Target, a cupin type-2 domain-containing protein from Chloroflexota: MPFCNIKSRPELEVAPNAMTKTFWGENMLLSLIKLQPHTEVPTHRHTHEQVGIVLEGEVLLWIGNEQCLLKSGDCFIVPSNVDHGACTEASHSLIADIFSPIREEFIY

Starting antibody Fv: VH: DVKLQESGGGLVQPGGSLKLSCAASGFTFSDYHMSWVRQTPEKRLEWVAYINDDGDNTYYPDTVKGRFTISRDNAKNTLYLQMNSLKEDTAMYYCARKDNDRKNPLLMDVWGAGTTVTVSS VL: DIQMTQSPSSLSASLGGKVTITCKASQDIQKFVAWYQHKPGKGPRLLIHYASRLEPGIPSRFSGSGSGRDYSFSISNLEPEDIATYYCLQTPKGFTFGGGTKLEIK

This is the structural model for those sequences.
């Protein structure tokens, strides 16, 4: 079923105060993650390539040896196995991420 | 009691090699990313290597890329810098810890006192 | 690569006075600038991060400000212990230090 119902989709916890809703096809997974203010997603890595866009608010993102404060409309690329993490300050953030291949821990 | 102690500096001829060590104590070494930074005789500070907590991610500036290799042994709480094909590399070399607990996680918060490398023809 | 132009290269000032050091980045660094104090025989000491945030235990006579490409660092009520070389550092892309400012107190 190609059309997704975000409203009815249960949330998954990624980290304290960081909740996502995911949808997937054969080779790609979409994650819509909401970070509350003053929230951190600790530094981690995965084999899946990740691309993303900030839909709302602001987020500080570090990828490898670089970092950037991203705002609505800003995009990013996380290559396979590169360390990355994120945090918010006073502003919340809504981020759309796409993973390829599918991250198995994010299917439900 | 966070401490970093560099060692292995010395006099080396151009084209030679040298391996520096940095012993870490007072914190969980395997939780932290690490860097090497050097101070030239002209008193300029230059970043020379970065390594993540388990060693899978490393980065170098162009000035040393291909000649220097950063590594770590988490069981021994030790950081290393292998320096090959030495040339204009005379400097005081510092080991530095990245601060993982701040919104600027790439920042170096604790440094050692340094070890001197002299490349002399 | 991001260049950091730090000025002046040296300063001489009186006890109790105030000094200001500047760093200009070659591009916008979004306040991701740190200031370090370096004394001979010791490792550099982090004073300020994110342009204006003091590290724990650093006296309030140290201050920082700025945005975009232009940043300033000031020491007020100068004390003898402030004799050192001071450096700015950008962290968004690689790590580039300013050229340093040697502070002497007369």
């Amino acid at each position: 079923m190609p059309f997704c119902n975000i409203k009815s989709r249960p949330e998954l916890e990624v980290a304290p105060n960081a909740m996502t809703k995911t949808f997937w096809g054969e080779n790609m997974l979409l994650s819509l993650i909401k970070l509350q203010p003053h929230t951190e997603v600790p530094t981690h890595r995965h084999t899946h390539e990740q691309v993303g866009i900030v839909l709302e608010g602001e987020v500080l993102l570090w990828i490898g040896n670089e970092q950037c404060l991203l705002k609505s409309g800003d995009c990013f690329i996380v290559p396979s196995n590169v360390d990355h993490g994120a945090c918010t300050e006073a502003s919340h953030s809504l981020i759309a991420d796409i993973f390829s291949p599918i991250r198995e821990e994010f299917i439900y | 009691d966070v401490k970093l102690q560099e060692s292995g500096g010395g006099l080396v001829q151009p084209g030679g090699s040298l391996k520096l060590s940095c012993a870490a104590s007072g914190f969980t070494f395997s939780d932290y990313h690490m860097s090497w930074v050097r101070q030239t005789p002209e008193k300029r500070l230059e970043w020379v290597a970065y390594i993540n907590d388990d060693g899978d991610n490393t980065y170098y500036p162009d000035t040393v890329k291909g000649r220097f290799t950063i590594s770590r042994d988490n069981a021994k709480n030790t950081l290393y810098l292998q320096m090959n094909s030495l040339k204009e590399d005379t400097a005081m070399y510092y080991c530095a810890r990245k601060d993982n607990d701040r919104k600027n996680p790439l920042l170096m918060d604790v440094w050692g006192a340094g070890t001197t490398v002299t490349v002399s023809s | 690569d991001i260049q950091m132009t730090q000025s002046p290269s040296s300063l001489s000032a009186s006890l109790g006075g105030k000094v200001t050091i500047t760093c200009k980045a070659s591009q916008d660094i979004q306040k991701f600038v740190a200031w370090y104090q370096h004394k001979p025989g010791k490792g550099p000491r982090l004073l300020i991060h994110y342009a204006s945030r003091l590290e724990p235990g650093i006296p309030s006579r140290f201050s920082g400000s700025g945005s975009g490409r232009d940043y300033s660092f000031s020491i007020s009520n100068l004390e003898p212990e402030d004799i050192a070389t001071y450096y700015c550092l950008q962290t968004p892309k690689g790590f580039t230090f300013g050229g340093g400012t040697k502070l002497e107190i007369k």

The site combines target strand residues, including L60, W62, Q67 and L69, with loops carrying R45, N65, D83 and E89. Initially, CDR-H2 faces target R45 and D83, while CDR-H3 and the light-chain loops gather around target W62 to L69.

All structures and binding changes here are computed from predicted interfaces, not measured. Numbering is sequential along each chain, and each trial modifies the incumbent, the best design so far.

## Trial 1

Substituting heavy-chain D to E at position 54, K to R at 103 and L to F at 106 enhances predicted affinity. E54 keeps the salt bridge to target R45, R103 adds one to target E89, and the larger F106 reaches target W62 while still covering N65, E66 and Q67. Either addition could help, but no mutation is isolated. All three carry forward.

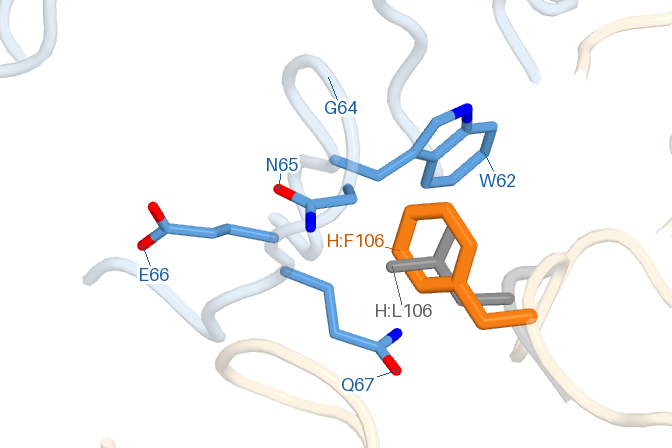
Heavy-chain L to F at position 106 near target W62 and G64 to Q67, with the old side chain gray, the new orange and the target blue. In every panel, a dashed line is a polar contact in that particular model; the description keeps to bonds found in a majority of the models.

## Trial 2

Heavy-chain N to Y at position 104 with light-chain F to D at 95 may leave the binder about as potent as the incumbent, by prediction. Y104 only grazes the target, as N104 does. Light-chain 95 loses its packing on target N65 and heavy-chain F106 loses several contacts, perhaps offset by a new backbone hydrogen bond from light-chain G94 to target N65. Neither mutation is kept.

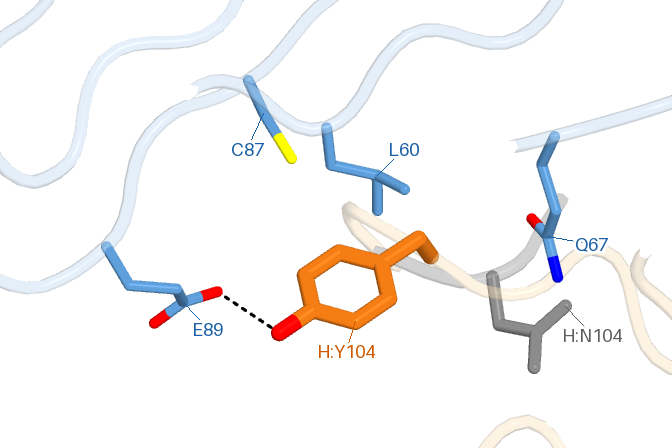
Heavy-chain N to Y at position 104 beside target L60, Q67, C87 and E89.

## Trial 3

Heavy-chain N to R at position 52 and P to T at 105, with light-chain F to T at 32, are predicted to reduce affinity sharply. The original residues respectively hydrogen-bond to target D83, rest against W62, and cover L60 and Q67. The variant cannot be placed reliably, so the cause is unclear. The incumbent stays.

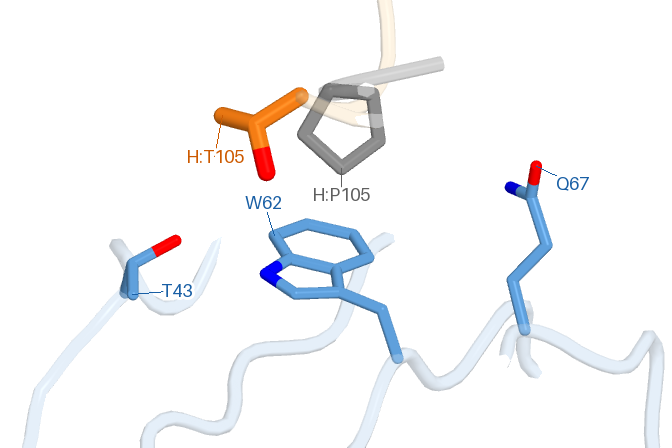
Heavy-chain P to T at position 105, overlaid on the incumbent's pose, near target T43, W62 and Q67.

## Trial 4

The model suggests that heavy-chain N to F at position 52, with light-chain F to L at 32 and G to P at 94, leaves affinity far lower. No dependable pose emerges. Phenylalanine cannot reproduce asparagine's hydrogen bond to target D83, and proline may constrain the loop beside target N65, but both explanations are inferences. Nothing is kept.

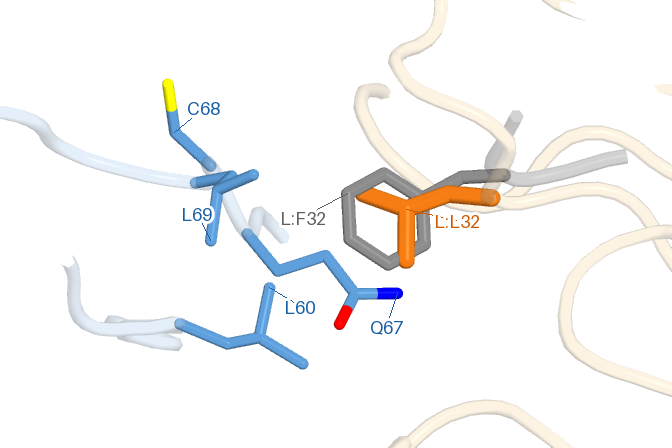
Light-chain F to L at position 32 beside target L60 and Q67 to L69.

## Trial 5

Substituting heavy-chain H to L at position 33 and N to Q at 104 greatly reduces predicted affinity. H33 only brushes target T43 and D83, and N104 brushes target Q67. Such faint contacts do not explain the drop, and the variant's placement is uncertain. The incumbent stands.

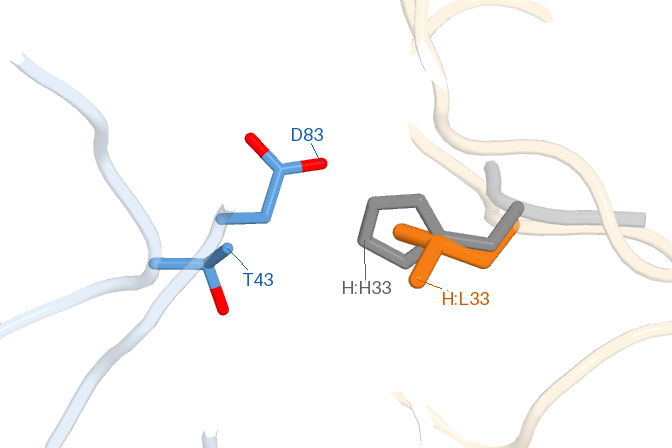
Heavy-chain H to L at position 33 near target T43 and D83.

## Trial 6

Heavy-chain D to N at position 99 with light-chain F to L at 32 may render the binder more potent in the model. Leucine preserves the packing on target L60 and Q67, while position 99 sheds a negative charge without steadily contacting the target in either form. These contacts do not explain the gain. Both mutations carry forward, and the tolerance of leucine here shifts suspicion toward its companions in trial 4.

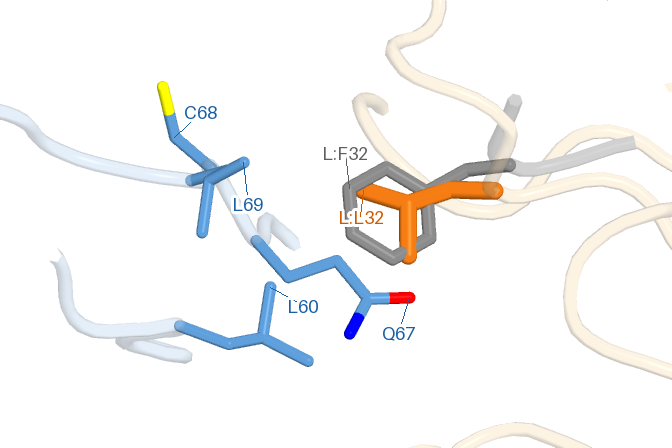
Light-chain F to L at position 32 with target L60 and Q67 to L69.

## Trial 7

Heavy-chain H to W at position 33 and R to K at 102, with light-chain T to S at 91, are predicted to reduce affinity greatly against the incumbent. W33 packs against target T43 and D83, K102 meets target E40, and S91 keeps the hydrogen bond to target Q67. However, heavy-chain N57 trades its packing and backbone bond at target D83 for a different hydrogen bond, so the added bulk may disturb a useful arrangement. The set is dropped.

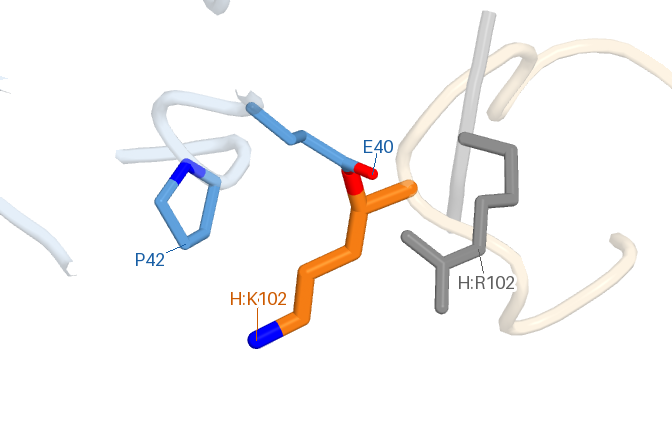
Heavy-chain R to K at position 102 beside target E40 and P42.

## Trial 8

The model suggests that heavy-chain P to T at position 105 with light-chain T to I at 91 leaves affinity much lower. There is no trustworthy pose, but the pair removes both the rigid ring against target W62 and the hydroxyl that bonds to target Q67. Either loss could matter. The incumbent remains.

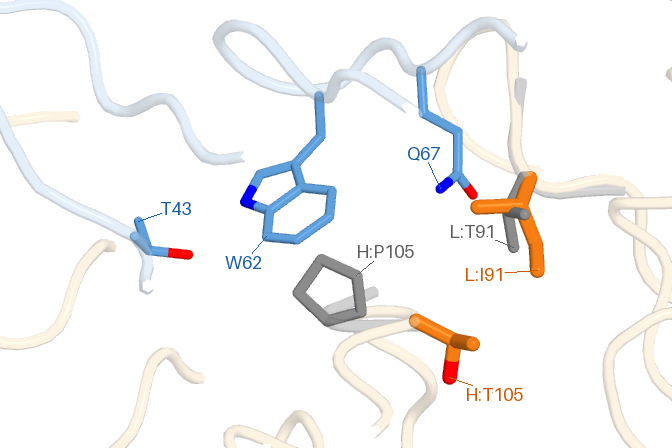
Heavy-chain P to T at position 105 and light-chain T to I at 91, overlaid on the incumbent's pose, near target T43, W62 and Q67.

## Trial 9

Substituting heavy-chain N to L at position 52 and P to E at 105 sharply reduces predicted affinity, leaving the pose unresolved. Leucine offers target D83 no side-chain hydrogen bond, and glutamate puts a charge where proline meets target W62. Both plausibly fit poorly, and neither is kept.

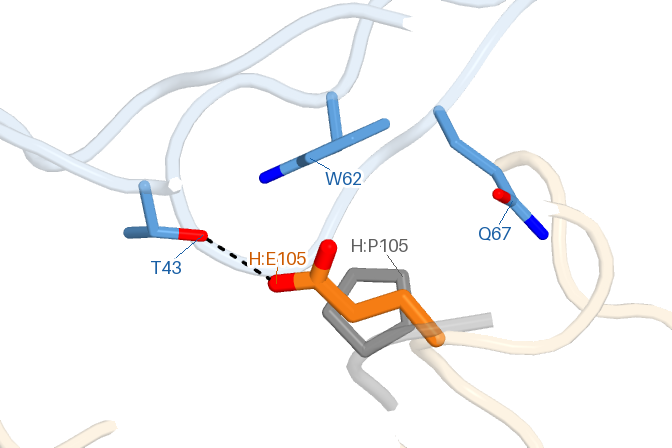
Heavy-chain P to E at position 105 near target T43, W62 and Q67.

## Trial 10

Heavy-chain E to L at position 54 with light-chain L to G at 32 may render the binder far less potent, as modelled. L54 touches target R45 but cannot form the salt bridge, and glycine has no side chain to cover target L60 and Q67. Light-chain R53 and T91 also lose their bonds to target E89 and Q67, suggesting wider loosening. The incumbent holds.

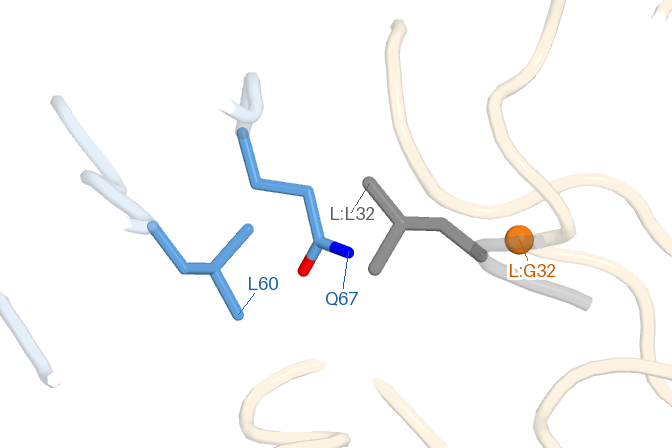
Light-chain L to G at position 32 beside target L60 and Q67.

## Trial 11

Heavy-chain Y to A at position 50 and R to T at 102, with light-chain R to H at 53, are predicted to reduce affinity. Position 50 stays marginal, while T102 gains a hydrogen bond to target E40 and packs against target E40, P42 and W62. Losses may outweigh this: H53 gives up the salt bridge to target E89, and heavy-chain N57 loses its hold on target D83. None carries forward.

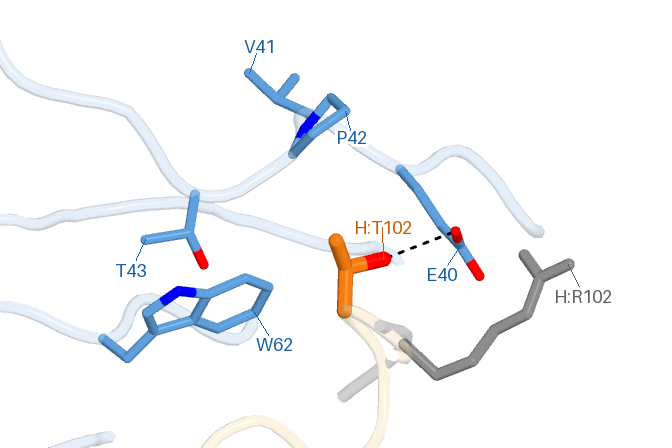
Heavy-chain R to T at position 102 near target E40 to T43 and W62.

## Trial 12

The model suggests that heavy-chain D to S at position 56, with light-chain T to S at 91 and P to F at 92, leaves affinity lower. S56 removes a negative charge near target D83, and both light-chain positions still hydrogen-bond to target Q67. The contacts offer no clear reason for the decline. The incumbent stays.

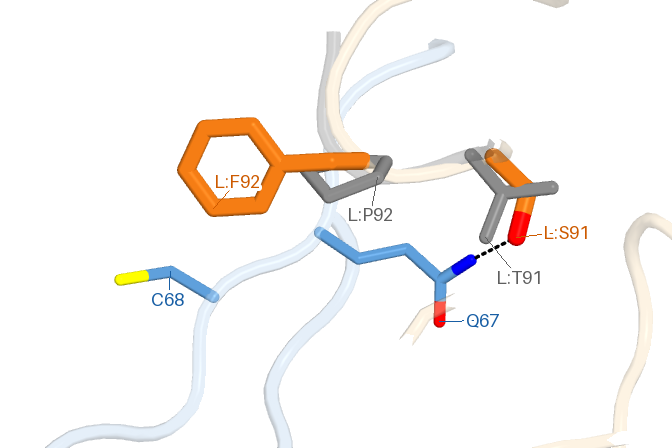
Light-chain T to S at position 91 and P to F at 92 beside target Q67 and C68.

## Trial 13

Substituting heavy-chain Y to L at position 59, plus light-chain Q to V at 30 and P to L at 92, greatly reduces predicted affinity. In the incumbent, Y59 lies against target G64 and N65, while Q30 and P92 hydrogen-bond to the target backbone at L69 and Q67, respectively. Without a reliable new pose, it is unclear which contacts fail. All three mutations are dropped.

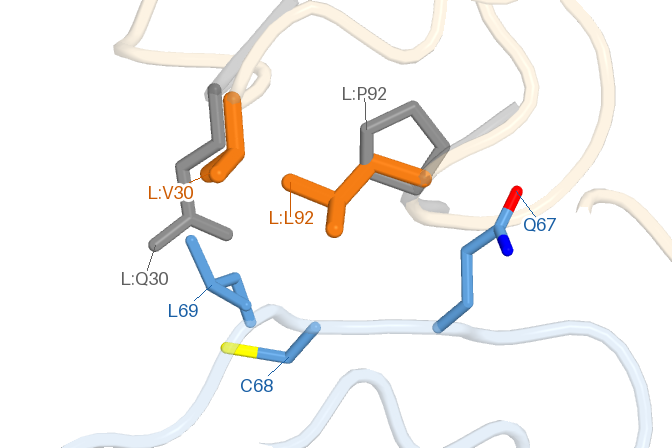
Light-chain Q to V at position 30 and P to L at 92, overlaid on the incumbent's pose, near target Q67 to L69.

## Trial 14

Heavy-chain N to R at position 52, R to K at 102 and F to Y at 106 may render the binder much less potent, by prediction. Its placement is uncertain. Arginine could complement target D83 in charge yet be too long for asparagine's place, and tyrosine adds a hydroxyl to the ring against target W62. Neither effect is isolated, and nothing is kept.

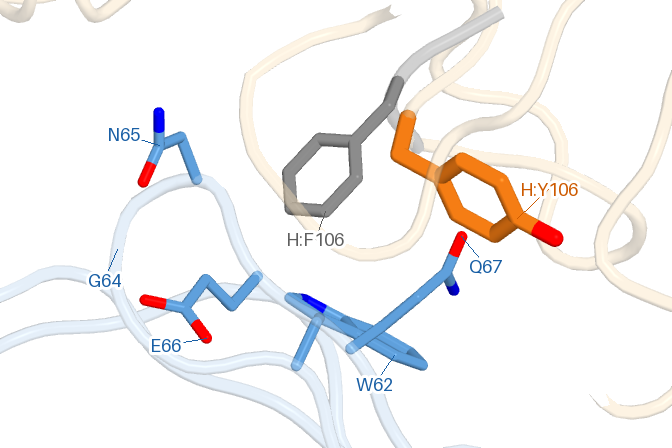
Heavy-chain F to Y at position 106, overlaid on the incumbent's pose, near target W62 and G64 to Q67.

## Trial 15

Heavy-chain R to A at position 103 with light-chain L to A at 32 is predicted to reduce affinity steeply. In the current incumbent, R103 rests against target C87, and L32 against target L60 and Q67. Alanine is probably too short for these roles, though no dependable pose confirms it. The incumbent stands.

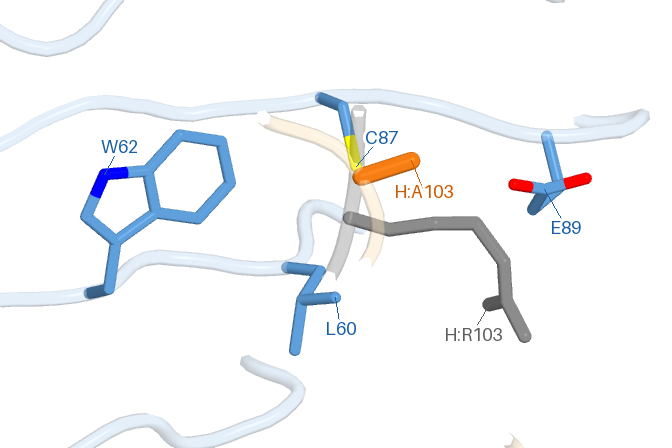
Heavy-chain R to A at position 103, overlaid on the incumbent's pose, near target L60, W62, C87 and E89.

## Trial 16

The model suggests that heavy-chain D to Y at position 53, N to D at 57 and F to L at 106 leave affinity far lower. Y53 loses the incumbent's salt bridge to target R45, and L106 no longer reaches target W62. D57 loses the bonds to the target backbone at N81 and D83, plausibly because aspartate lacks asparagine's hydrogen-bond donor. The set is discarded.

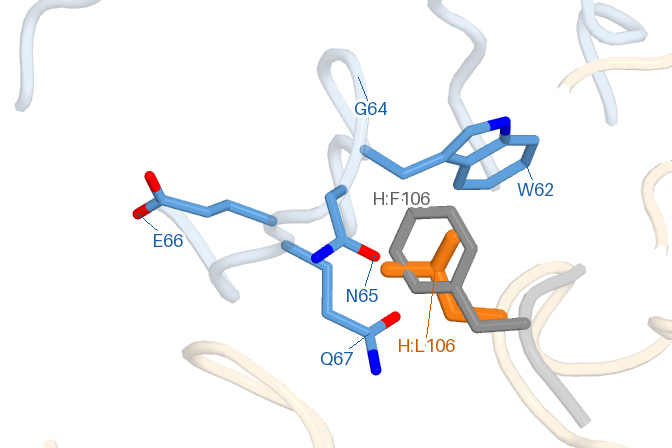
Heavy-chain F to L at position 106 beside target W62 and G64 to Q67.

## Trial 17

Substituting heavy-chain N to R at position 52 and light-chain P to H at 92 greatly reduces predicted affinity, with no reliable pose. Asparagine's fit against target D83 is again at stake, and losing proline may loosen the backbone that pairs with target Q67. The incumbent remains.

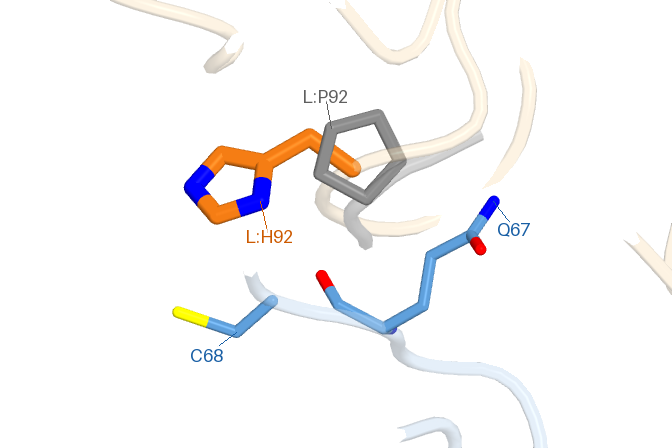
Light-chain P to H at position 92 beside target Q67 and C68.

## The resulting design

The best design comes from trial 6. It carries heavy-chain E54, N99, R103 and F106 and light-chain L32, and is predicted to bind far better than the start, with moderate confidence in the interface.

Final Fv: VH: DVKLQESGGGLVQPGGSLKLSCAASGFTFSDYHMSWVRQTPEKRLEWVAYINDEGDNTYYPDTVKGRFTISRDNAKNTLYLQMNSLKEDTAMYYCARKNNDRRNPFLMDVWGAGTTVTVSS VL: DIQMTQSPSSLSASLGGKVTITCKASQDIQKLVAWYQHKPGKGPRLLIHYASRLEPGIPSRFSGSGSGRDYSFSISNLEPEDIATYYCLQTPKGFTFGGGTKLEIK

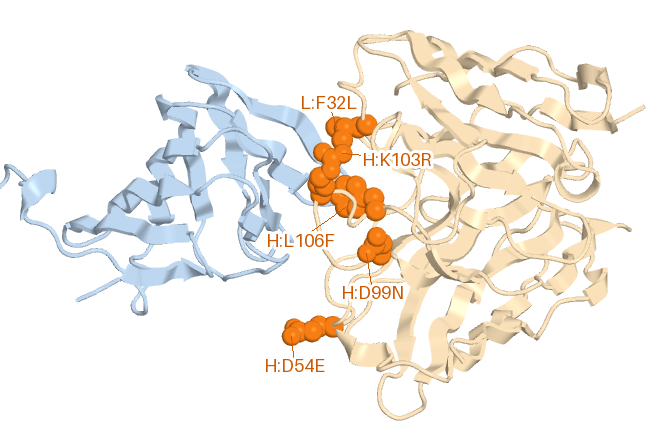
The final complex, with the target pale blue, the binder pale orange and side chains that differ from the start as orange spheres.

Around target R45 and D83, the predictions favor acidic side chains at heavy-chain 53 and 54 for the arginine, and neutral amides at 52 and 57 for the aspartate and nearby backbone. Across target L60 to L69, they favor substantial packing groups: heavy-chain Y59, P105 and F106, and light-chain L32. Light-chain Q30 and T91, with the backbone of P92 and G94, add hydrogen bonds there. Long arginines reach target E89 from light-chain 53 and target C87 from heavy-chain 103.

The predictions disfavor replacing heavy-chain N52 or P105, changing light-chain T91 or P92, shrinking light-chain 32 below leucine, and trading established polar contacts for extra packing. Every trial combines mutations, so these preferences are inferred patterns, not isolated effects.